Interviewer: A histidine sits in a loop just ahead of a helix at this site. What protein does it belong to?

Designer: A phosphocarrier protein from Thermodesulfobacteriota, possibly just one domain of it, and the binder is a nanobody. Every structure and outcome here comes from computation, with nothing measured at the bench.

Interviewer: The target sequence is MGLTALTDQVTEIEQEFVVPNKLGFHARVAAQIVKTASRFRSDVRLIKDETSVNGKSILDVLSLECPQGTTVKVITRGDDAEDALKAVAELFQSKFGES

The starting nanobody is QVQLQESGGGLVQAGGSLRLSCAASGSSISIYSAGWYRQAPGKQRELVAAISSDGRTKYANSVKGRFTISRDNAANTVYLQMNSLKPEDTAVYYCNVWGDGIDGEFVEYWGQGTQVTVSS

Folding the sequences together gives this model.
């Protein structure tokens, strides 16, 4: 995916991450993801295998059940999709502030 | 400042029912979301059910239709009603609660767990 590929004036981009932290997507991490994603107008979706959930819903993120080592795809769609994806990527890079 | 204590576990025959309770002390949990997790020997802890502070619920697919999470804020307690139990439900069940604390920092509290054993 290049910098941006516009379809119907809407940007959609994606990136895969490996869940880096020992506890995976427990409530604190889910809350960080939701708070971060909710700063943006873009839709944010998290995908594990074929299950897709709303990245702006803490219960949905928890329900994805992502232990350490799980591969999760993040898809953002909207005017600020690039900024939203960058912000979420930073959470993975920092291991959500945990070991 | 919240302590959680699970109770209601035990040995039950397949097809039976149990009701787990998670009693909170120290502070009210009415502003927090709550969940039940379980962990079988040799497996990772998995979410069973969650309930938000505003009453929305989510369930693991393996328990939908059989388990019901609920809360009683006046009693400072979260419940898990488990019906039609199967041997695969055998695990230690943990309660937790989470949300934003008074100072705005995220908090998450865990109980010590209660054993549920379902015999065939």
């Amino acid at each position: 995916m290049g910098l941006t590929a516009l379809t119907d004036q809407v940007t959609e981009i994606e990136q895969e991450f490996v869940v880096p932290n020992k506890l995976g997507f427990h409530a604190r991490v889910a809350a960080q993801i939701v708070k971060t994603a909710s700063r943006f107008r873009s839709d944010v979706r998290l995908i594990k295998d074929e299950t897709s959930v709303n990245g702006k819903s803490i219960l949905d993120v928890l329900s994805l059940e992502c232990p350490q080592g799980t591969t999760v795809k993040v898809i953002t769609r909207g005017d600020d999709a690039e900024d939203a994806l960058k912000a979420v990527a930073e959470l993975f890079q920092s291991k959500f502030g945990e070991s | 400042q919240v302590q959680l204590q699970e109770s209601g576990g035990g040995l039950v025959q397949a097809g039976g029912s149990l009701r787990l309770s998670c009693a909170a002390s120290g502070s009210s949990i009415s502003i927090y979301s709550a969940g039940w997790y379980r962990q079988a020997p040799g497996k990772q802890r998995e979410l069973v059910a969650a309930i938000s502070s505003d009453g929305r619920t989510k369930y693991a697919n393996s328990v939908k239709g059989r388990f019901t999470i609920s809360r009683d804020n006046a009693a400072n307690t979260v419940y898990l009603q488990m019906n039609s139990l199967k041997p695969e439900d055998t695990a230690v069940y943990y309660c937790n609660v989470w949300g934003d604390g008074i100072d705005g920092e995220f908090v998450e509290y865990w109980g010590q767990g209660t054993q549920v054993t379902v015999s065939s």

Both are numbered sequentially, with no antibody scheme. How do they meet?

Designer: In the nanobody's CDR3, Trp98 rests against the target's Ala27 and Leu62, Phe106 covers Ala27, Arg28 and Ala31, and Asp100 forms a salt bridge with Lys35. Glu108 hydrogen-bonds to that histidine, His26, and to the Ala27 backbone. From CDR2, Lys58 lies against the target's Leu59 and pairs with Asp60. Framework residues Gln44 and Leu47 meet the target's Pro67 and Leu62. Each variant is compared with the incumbent, the best design so far.

Interviewer: What do Phe106Tyr and Glu108Ala do together in CDR3?

Designer: The predicted effect is strongly negative, and the nanobody can no longer be placed reliably. Tyrosine adds a hydroxyl to a ring lying against a helix, while alanine cannot make the glutamate's hydrogen bonds. Either could be responsible.

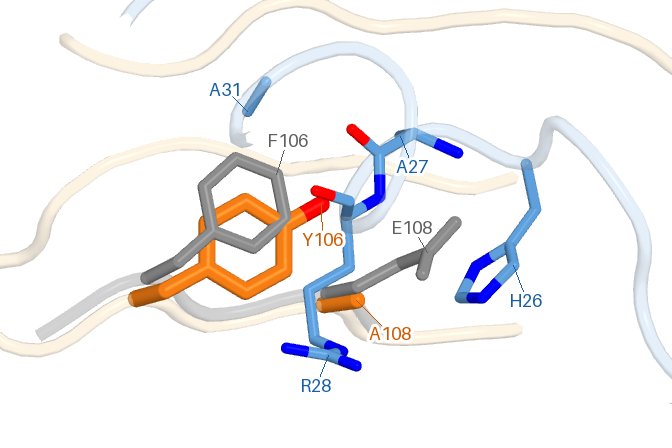
Phe106Tyr and Glu108Ala overlaid on the earlier pose, with old side chains in gray, new ones in orange, and the target's His26, Ala27, Arg28 and Ala31 in blue. These views use one predicted model apiece and draw its polar contacts as dashes; some don't hold up in repeat predictions, and the text doesn't count them.

Interviewer: And Phe106Glu alone?

Designer: It ranks far worse, with no dependable docking. The target's two alanines and the stem of Arg28 offer a largely nonpolar surface. A carboxylate probably cannot replace a flat ring there, even with an arginine nearby.

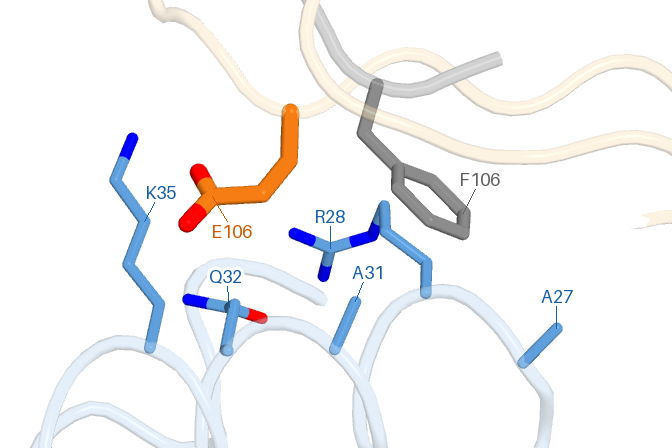
Phe106Glu beside the target's Ala27, Arg28, Ala31, Gln32 and Lys35.

Interviewer: What about Ser52Gly in CDR2, with Asp100Glu and Glu108Leu?

Designer: That is predicted to be very damaging, and the pose becomes uncertain. Glycine removes a side chain that grazed the target's Leu59, glutamate lengthens Lys35's partner, and leucine cannot hydrogen-bond to His26. Their effects can't be separated.

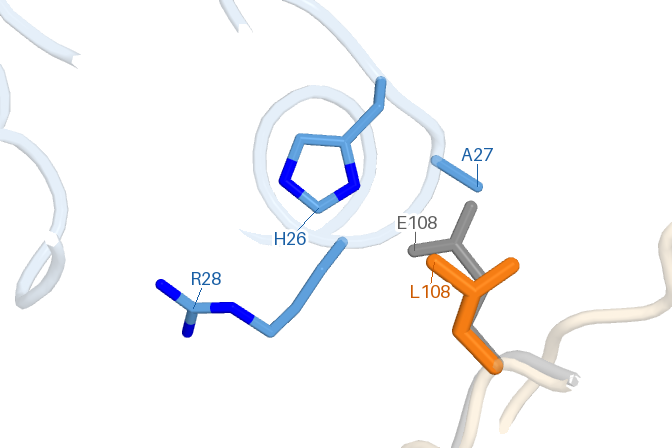
Glu108Leu overlaid on the earlier pose near the target's His26, Ala27 and Arg28.

Interviewer: How does Ile31Asp in CDR1 fare?

Designer: It is predicted to be tolerated, ranking about level, so the incumbent stays. Neither side chain keeps a steady contact with the target, which may be why a new charge matters little. Elsewhere, the binder's Glu108 loses its hydrogen bond to His26 and its packing against Ala27.

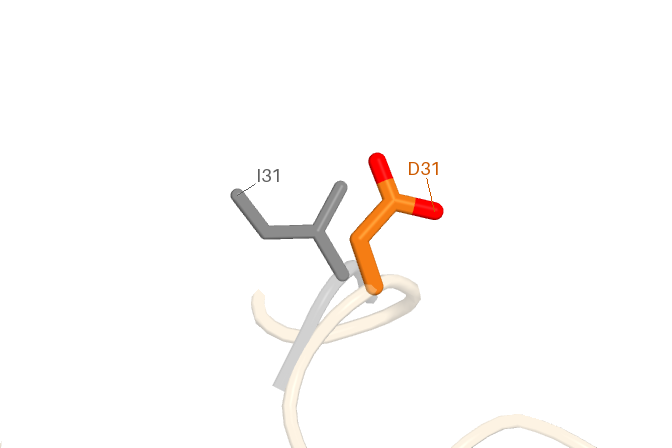
Ile31Asp, with no target residue close enough to be drawn.

Interviewer: Suppose Arg56Lys, Gly104Thr and Glu108Asp come together?

Designer: The variant underperforms badly in silico and finds no convincing placement. The binder's Arg56 and Gly104 only brushed the target's Leu59 and Lys35, respectively. Aspartate keeps the charge at 108 but may fall short of His26, and threonine could restrict a loop that glycine left flexible. No single cause is established.

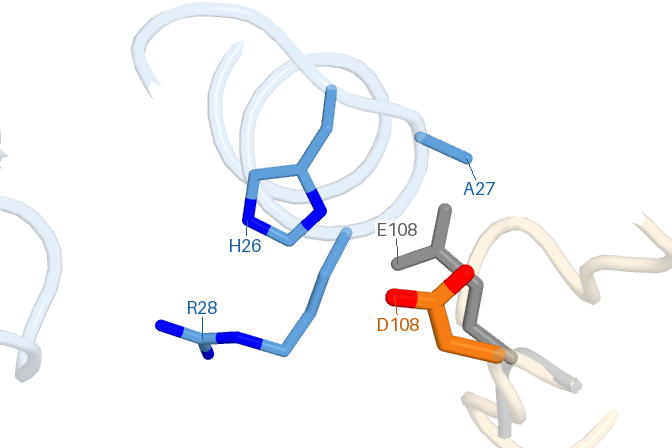
Glu108Asp overlaid on the earlier pose by the target's His26, Ala27 and Arg28.

Interviewer: What happens with Ala50Thr and Thr57Ser in CDR2, plus Phe106Ile?

Designer: They are predicted to diminish binding sharply, leaving no trustworthy complex. The binder's Ala50 skimmed Leu59, and Thr57 had no lasting contact. Isoleucine is hydrophobic but lacks the broad face that covered the target's Ala27, Arg28 and Ala31. That makes it a plausible cause, though an unproven one.

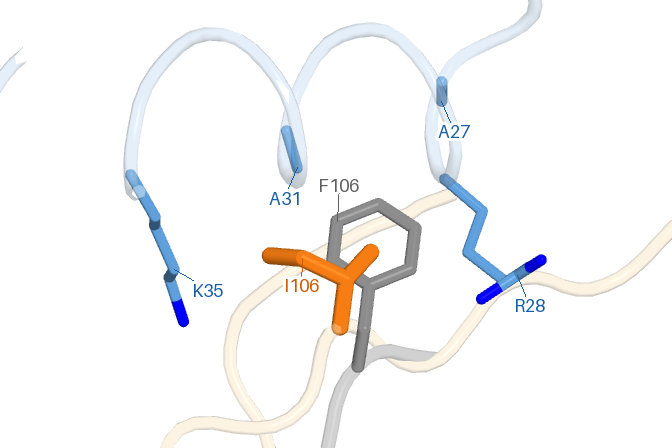
Phe106Ile near the target's Ala27, Arg28, Ala31 and Lys35.

Interviewer: And Ala50Phe with Glu108Ile?

Designer: This pair ranks much worse, with the docking unresolved. A ring at 50 might crowd the target's Leu59, and isoleucine gives up the hydrogen bonds around His26. Every Glu108 replacement so far has had company, so the case for glutamate is circumstantial.

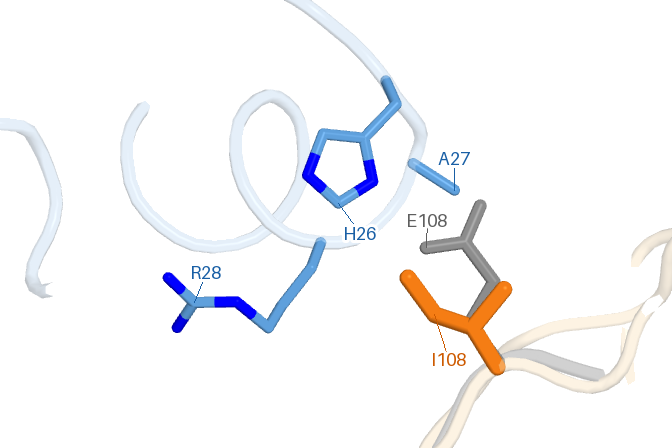
Glu108Ile overlaid on the earlier pose beside the target's His26, Ala27 and Arg28.

Interviewer: What comes of Ile31Asp with Lys58Val?

Designer: The combination is predicted to boost binding, and both mutations enter the incumbent. Asp31 still has no steady contact and was neutral alone, which points to Val58. Valine keeps the lysine's contact with the target's Leu59 and adds Ser63, so a compact nonpolar group seems to suit this helix. The binder's Arg56 takes over the salt bridge to Asp60, while Asp100 loses its bridge to Lys35.

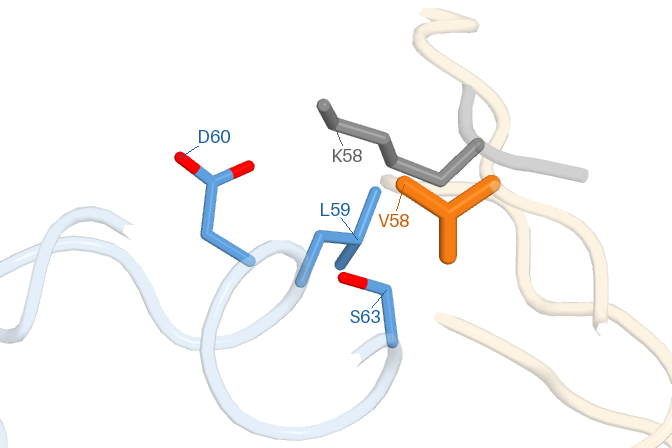
Lys58Val with the target's Leu59, Asp60 and Ser63.

Interviewer: From there, what does Ser52Phe do?

Designer: The predicted effect is heavily negative, and no credible pose emerges. In the incumbent, serine already sits against the target's Leu59. A ring might seem a natural partner for leucine, but there is probably no room for one.

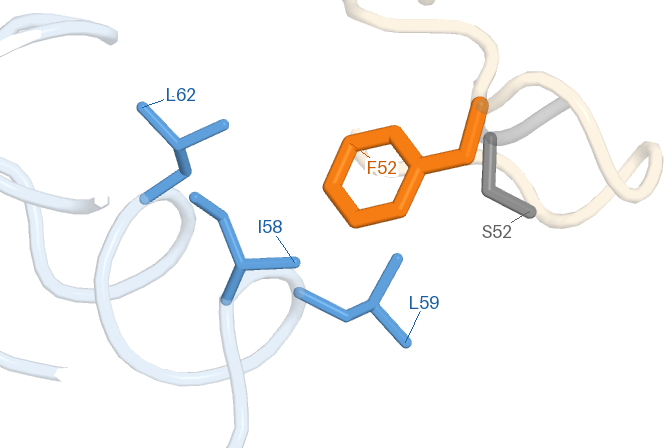
Ser52Phe near the target's Ile58, Leu59 and Leu62.

Interviewer: How about Trp98Tyr in CDR3?

Designer: It ranks about the same and isn't kept. The incumbent's tryptophan touches the target's Ala27, Ile58, Leu59 and Leu62, and tyrosine retains all but Leu59. The binder's Arg56 also loses its bridge to Asp60. A smaller aromatic ring appears sufficient for this hydrophobic patch.

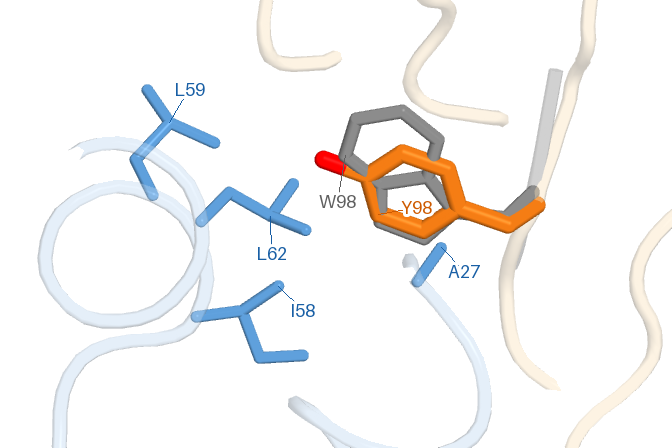
Trp98Tyr among the target's Ala27, Ile58, Leu59 and Leu62.

Interviewer: And Val58Tyr with Trp98Phe?

Designer: They are predicted to be tolerated without a gain, so neither is adopted. The binder's Tyr58 leaves Leu59, keeps Ser63 and hydrogen-bonds to Glu65 in a target loop. Phe98 holds Ala27, Ile58 and Leu62 but releases Leu59. The backbone of the binder's Gly104 gains a hydrogen bond to Lys35, while Glu108 loses its bonds to His26 and the Arg28 backbone, along with its packing against Ala27.

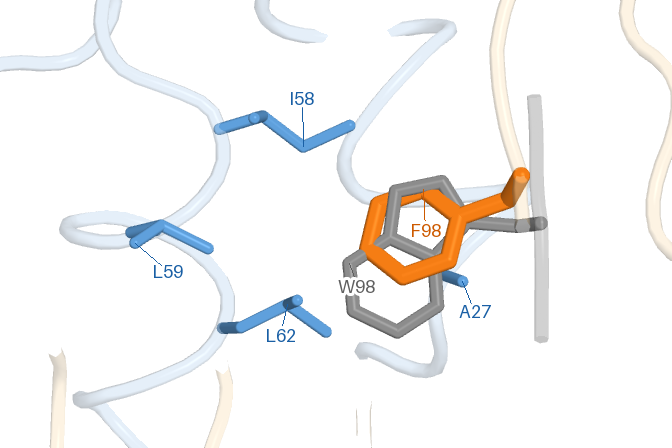
Trp98Phe, from the double mutant, with the target's Ala27, Ile58, Leu59 and Leu62.

Interviewer: What does Trp98Phe do by itself?

Designer: It outperforms the incumbent in silico and replaces it. The ring again meets the target's Ala27, Ile58 and Leu62, and Glu108 sheds the same interactions, so the contacts don't explain the gain. Phenylalanine may simply fit well without bringing a hydroxyl to a nonpolar patch. The comparison also suggests that Tyr58 cancelled the benefit in the previous variant, despite its new hydrogen bond.

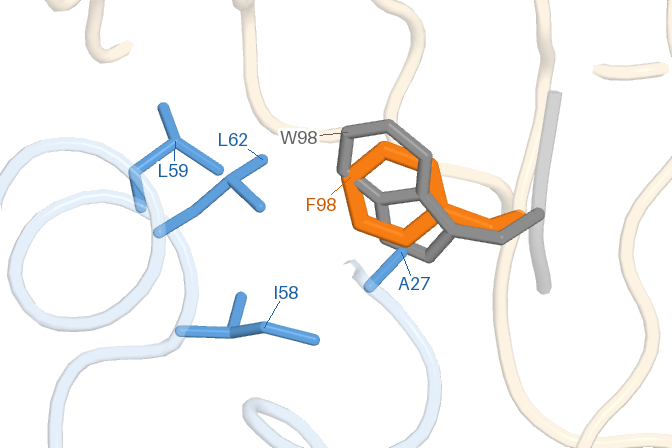
Trp98Phe alone, facing the target's Ala27, Ile58, Leu59 and Leu62.

Interviewer: What about Ser52Ala, Phe98Val and Gly104Leu?

Designer: They are predicted to be severely damaging. Ala52 still meets the target's Leu59, and Leu104 keeps the backbone bond to Lys35, but Val98 reaches only Ala27. The nanobody shifts: its Phe106 leaves Ala27 and picks up Lys35, Glu108 leans on Arg28, and Val58 loses Ser63. Valine is probably too small to span the patch, although the other mutations may contribute.

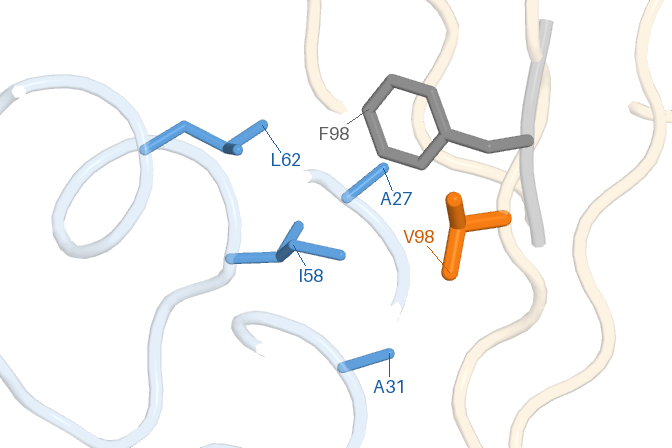
Phe98Val with the target's Ala27, Ala31, Ile58 and Leu62.

Interviewer: How does Ala50Val do?

Designer: It ranks worse, and alanine stays. Both side chains lie against the target's Leu59, so the added bulk gains no new partner, and the binder's Arg56 loses a hydrogen bond to the target's Ser57. In this setting, valine may nudge CDR2 out of position.

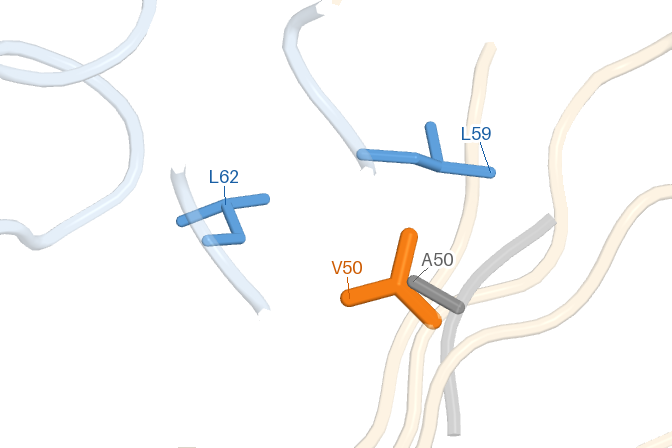
Ala50Val beside the target's Leu59 and Leu62.

Interviewer: And Ala50Val together with Phe98Trp and Asp103Ser?

Designer: That set is predicted to be advantageous, and all three mutations are carried forward. Val50 only skims the target's Leu59 and Leu62, Trp98 has the same partners as phenylalanine, and position 103 in CDR3 has no steady contact before or after. Elsewhere, framework residues Tyr37 and Arg45 now meet the target's His26 and Leu23. The binder's Arg56 trades its polar links to Ser57 and Asp60 for packing against Leu59, and Leu47 leaves Leu62.

Valine alone ranked worse, and tryptophan earlier trailed phenylalanine. The gain may therefore come from Ser103, or from the mutations jointly reseating the nanobody, but no variant settles which.

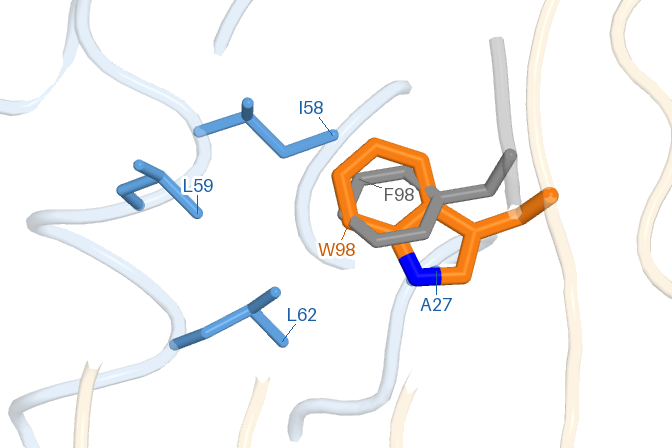
Phe98Trp with the target's Ala27, Ile58, Leu59 and Leu62.

Interviewer: What do Ser52Gln and Arg56Tyr do in CDR2?

Designer: The variant underperforms by a wide margin in silico, with no reliable binding arrangement. Both original residues rested against the target's Leu59. Glutamine may overfill position 52, as phenylalanine seemed to, but a stiff ring replacing the flexible arginine could also be responsible.

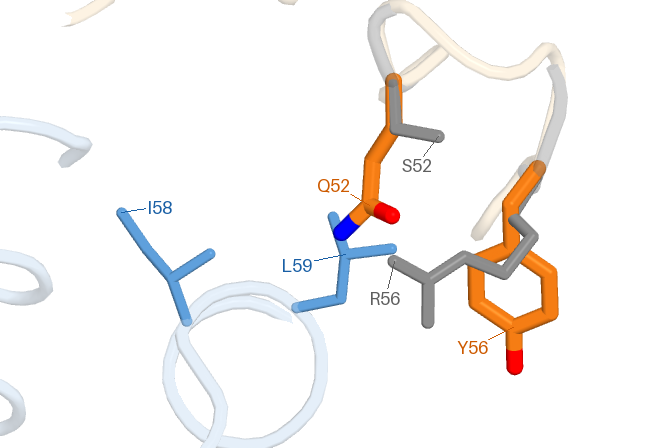
Ser52Gln and Arg56Tyr overlaid on the earlier pose near the target's Ile58 and Leu59.

Interviewer: Which design comes out best overall?

Designer: The one carrying Ile31Asp, Ala50Val, Lys58Val and Asp103Ser, with tryptophan restored at 98. It ranks far better than the start, and its interface is predicted with confidence. Its sequence is QVQLQESGGGLVQAGGSLRLSCAASGSSISDYSAGWYRQAPGKQRELVAVISSDGRTVYANSVKGRFTISRDNAANTVYLQMNSLKPEDTAVYYCNVWGDGISGEFVEYWGQGTQVTVSS

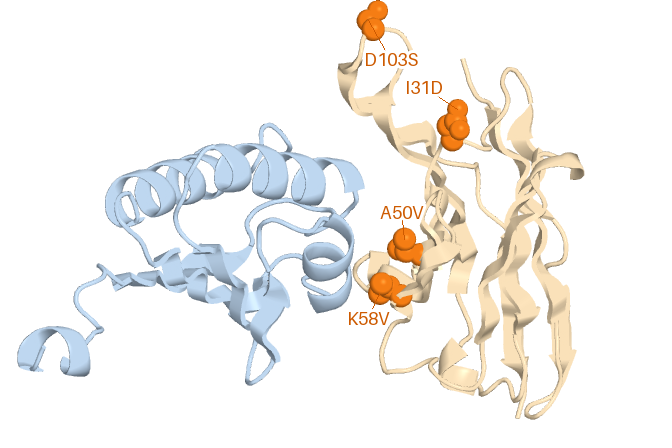
The whole final complex, with the target in pale blue, the binder in pale orange, and side chains that differ from the start as orange spheres.

Interviewer: So what does this target want from a binder?

Designer: The predictions favor two aromatic residues in CDR3. Phe106 covers the target's Ala27, Arg28 and Ala31. Position 98 spans Ala27, Ile58 and Leu62, with tryptophan or phenylalanine depending on the surrounding mutations, and tyrosine is tolerated.

Around the target's Leu59, they favor a small residue at binder position 52, a compact nonpolar valine at 58, and keeping Arg56. Valine at 50 ranks well only in combination. The target's His26 is met by Glu108 and the framework's Tyr37 and Trp110, with Arg45 against nearby Leu23. Glutamate is the safest choice at 108, although its individual contacts come and go and it is never replaced alone.

The predictions argue against a negative charge at 106, bulk at 52 and, less certainly, giving up the ring at 98. The starting salt bridges appear expendable, as the best design keeps neither.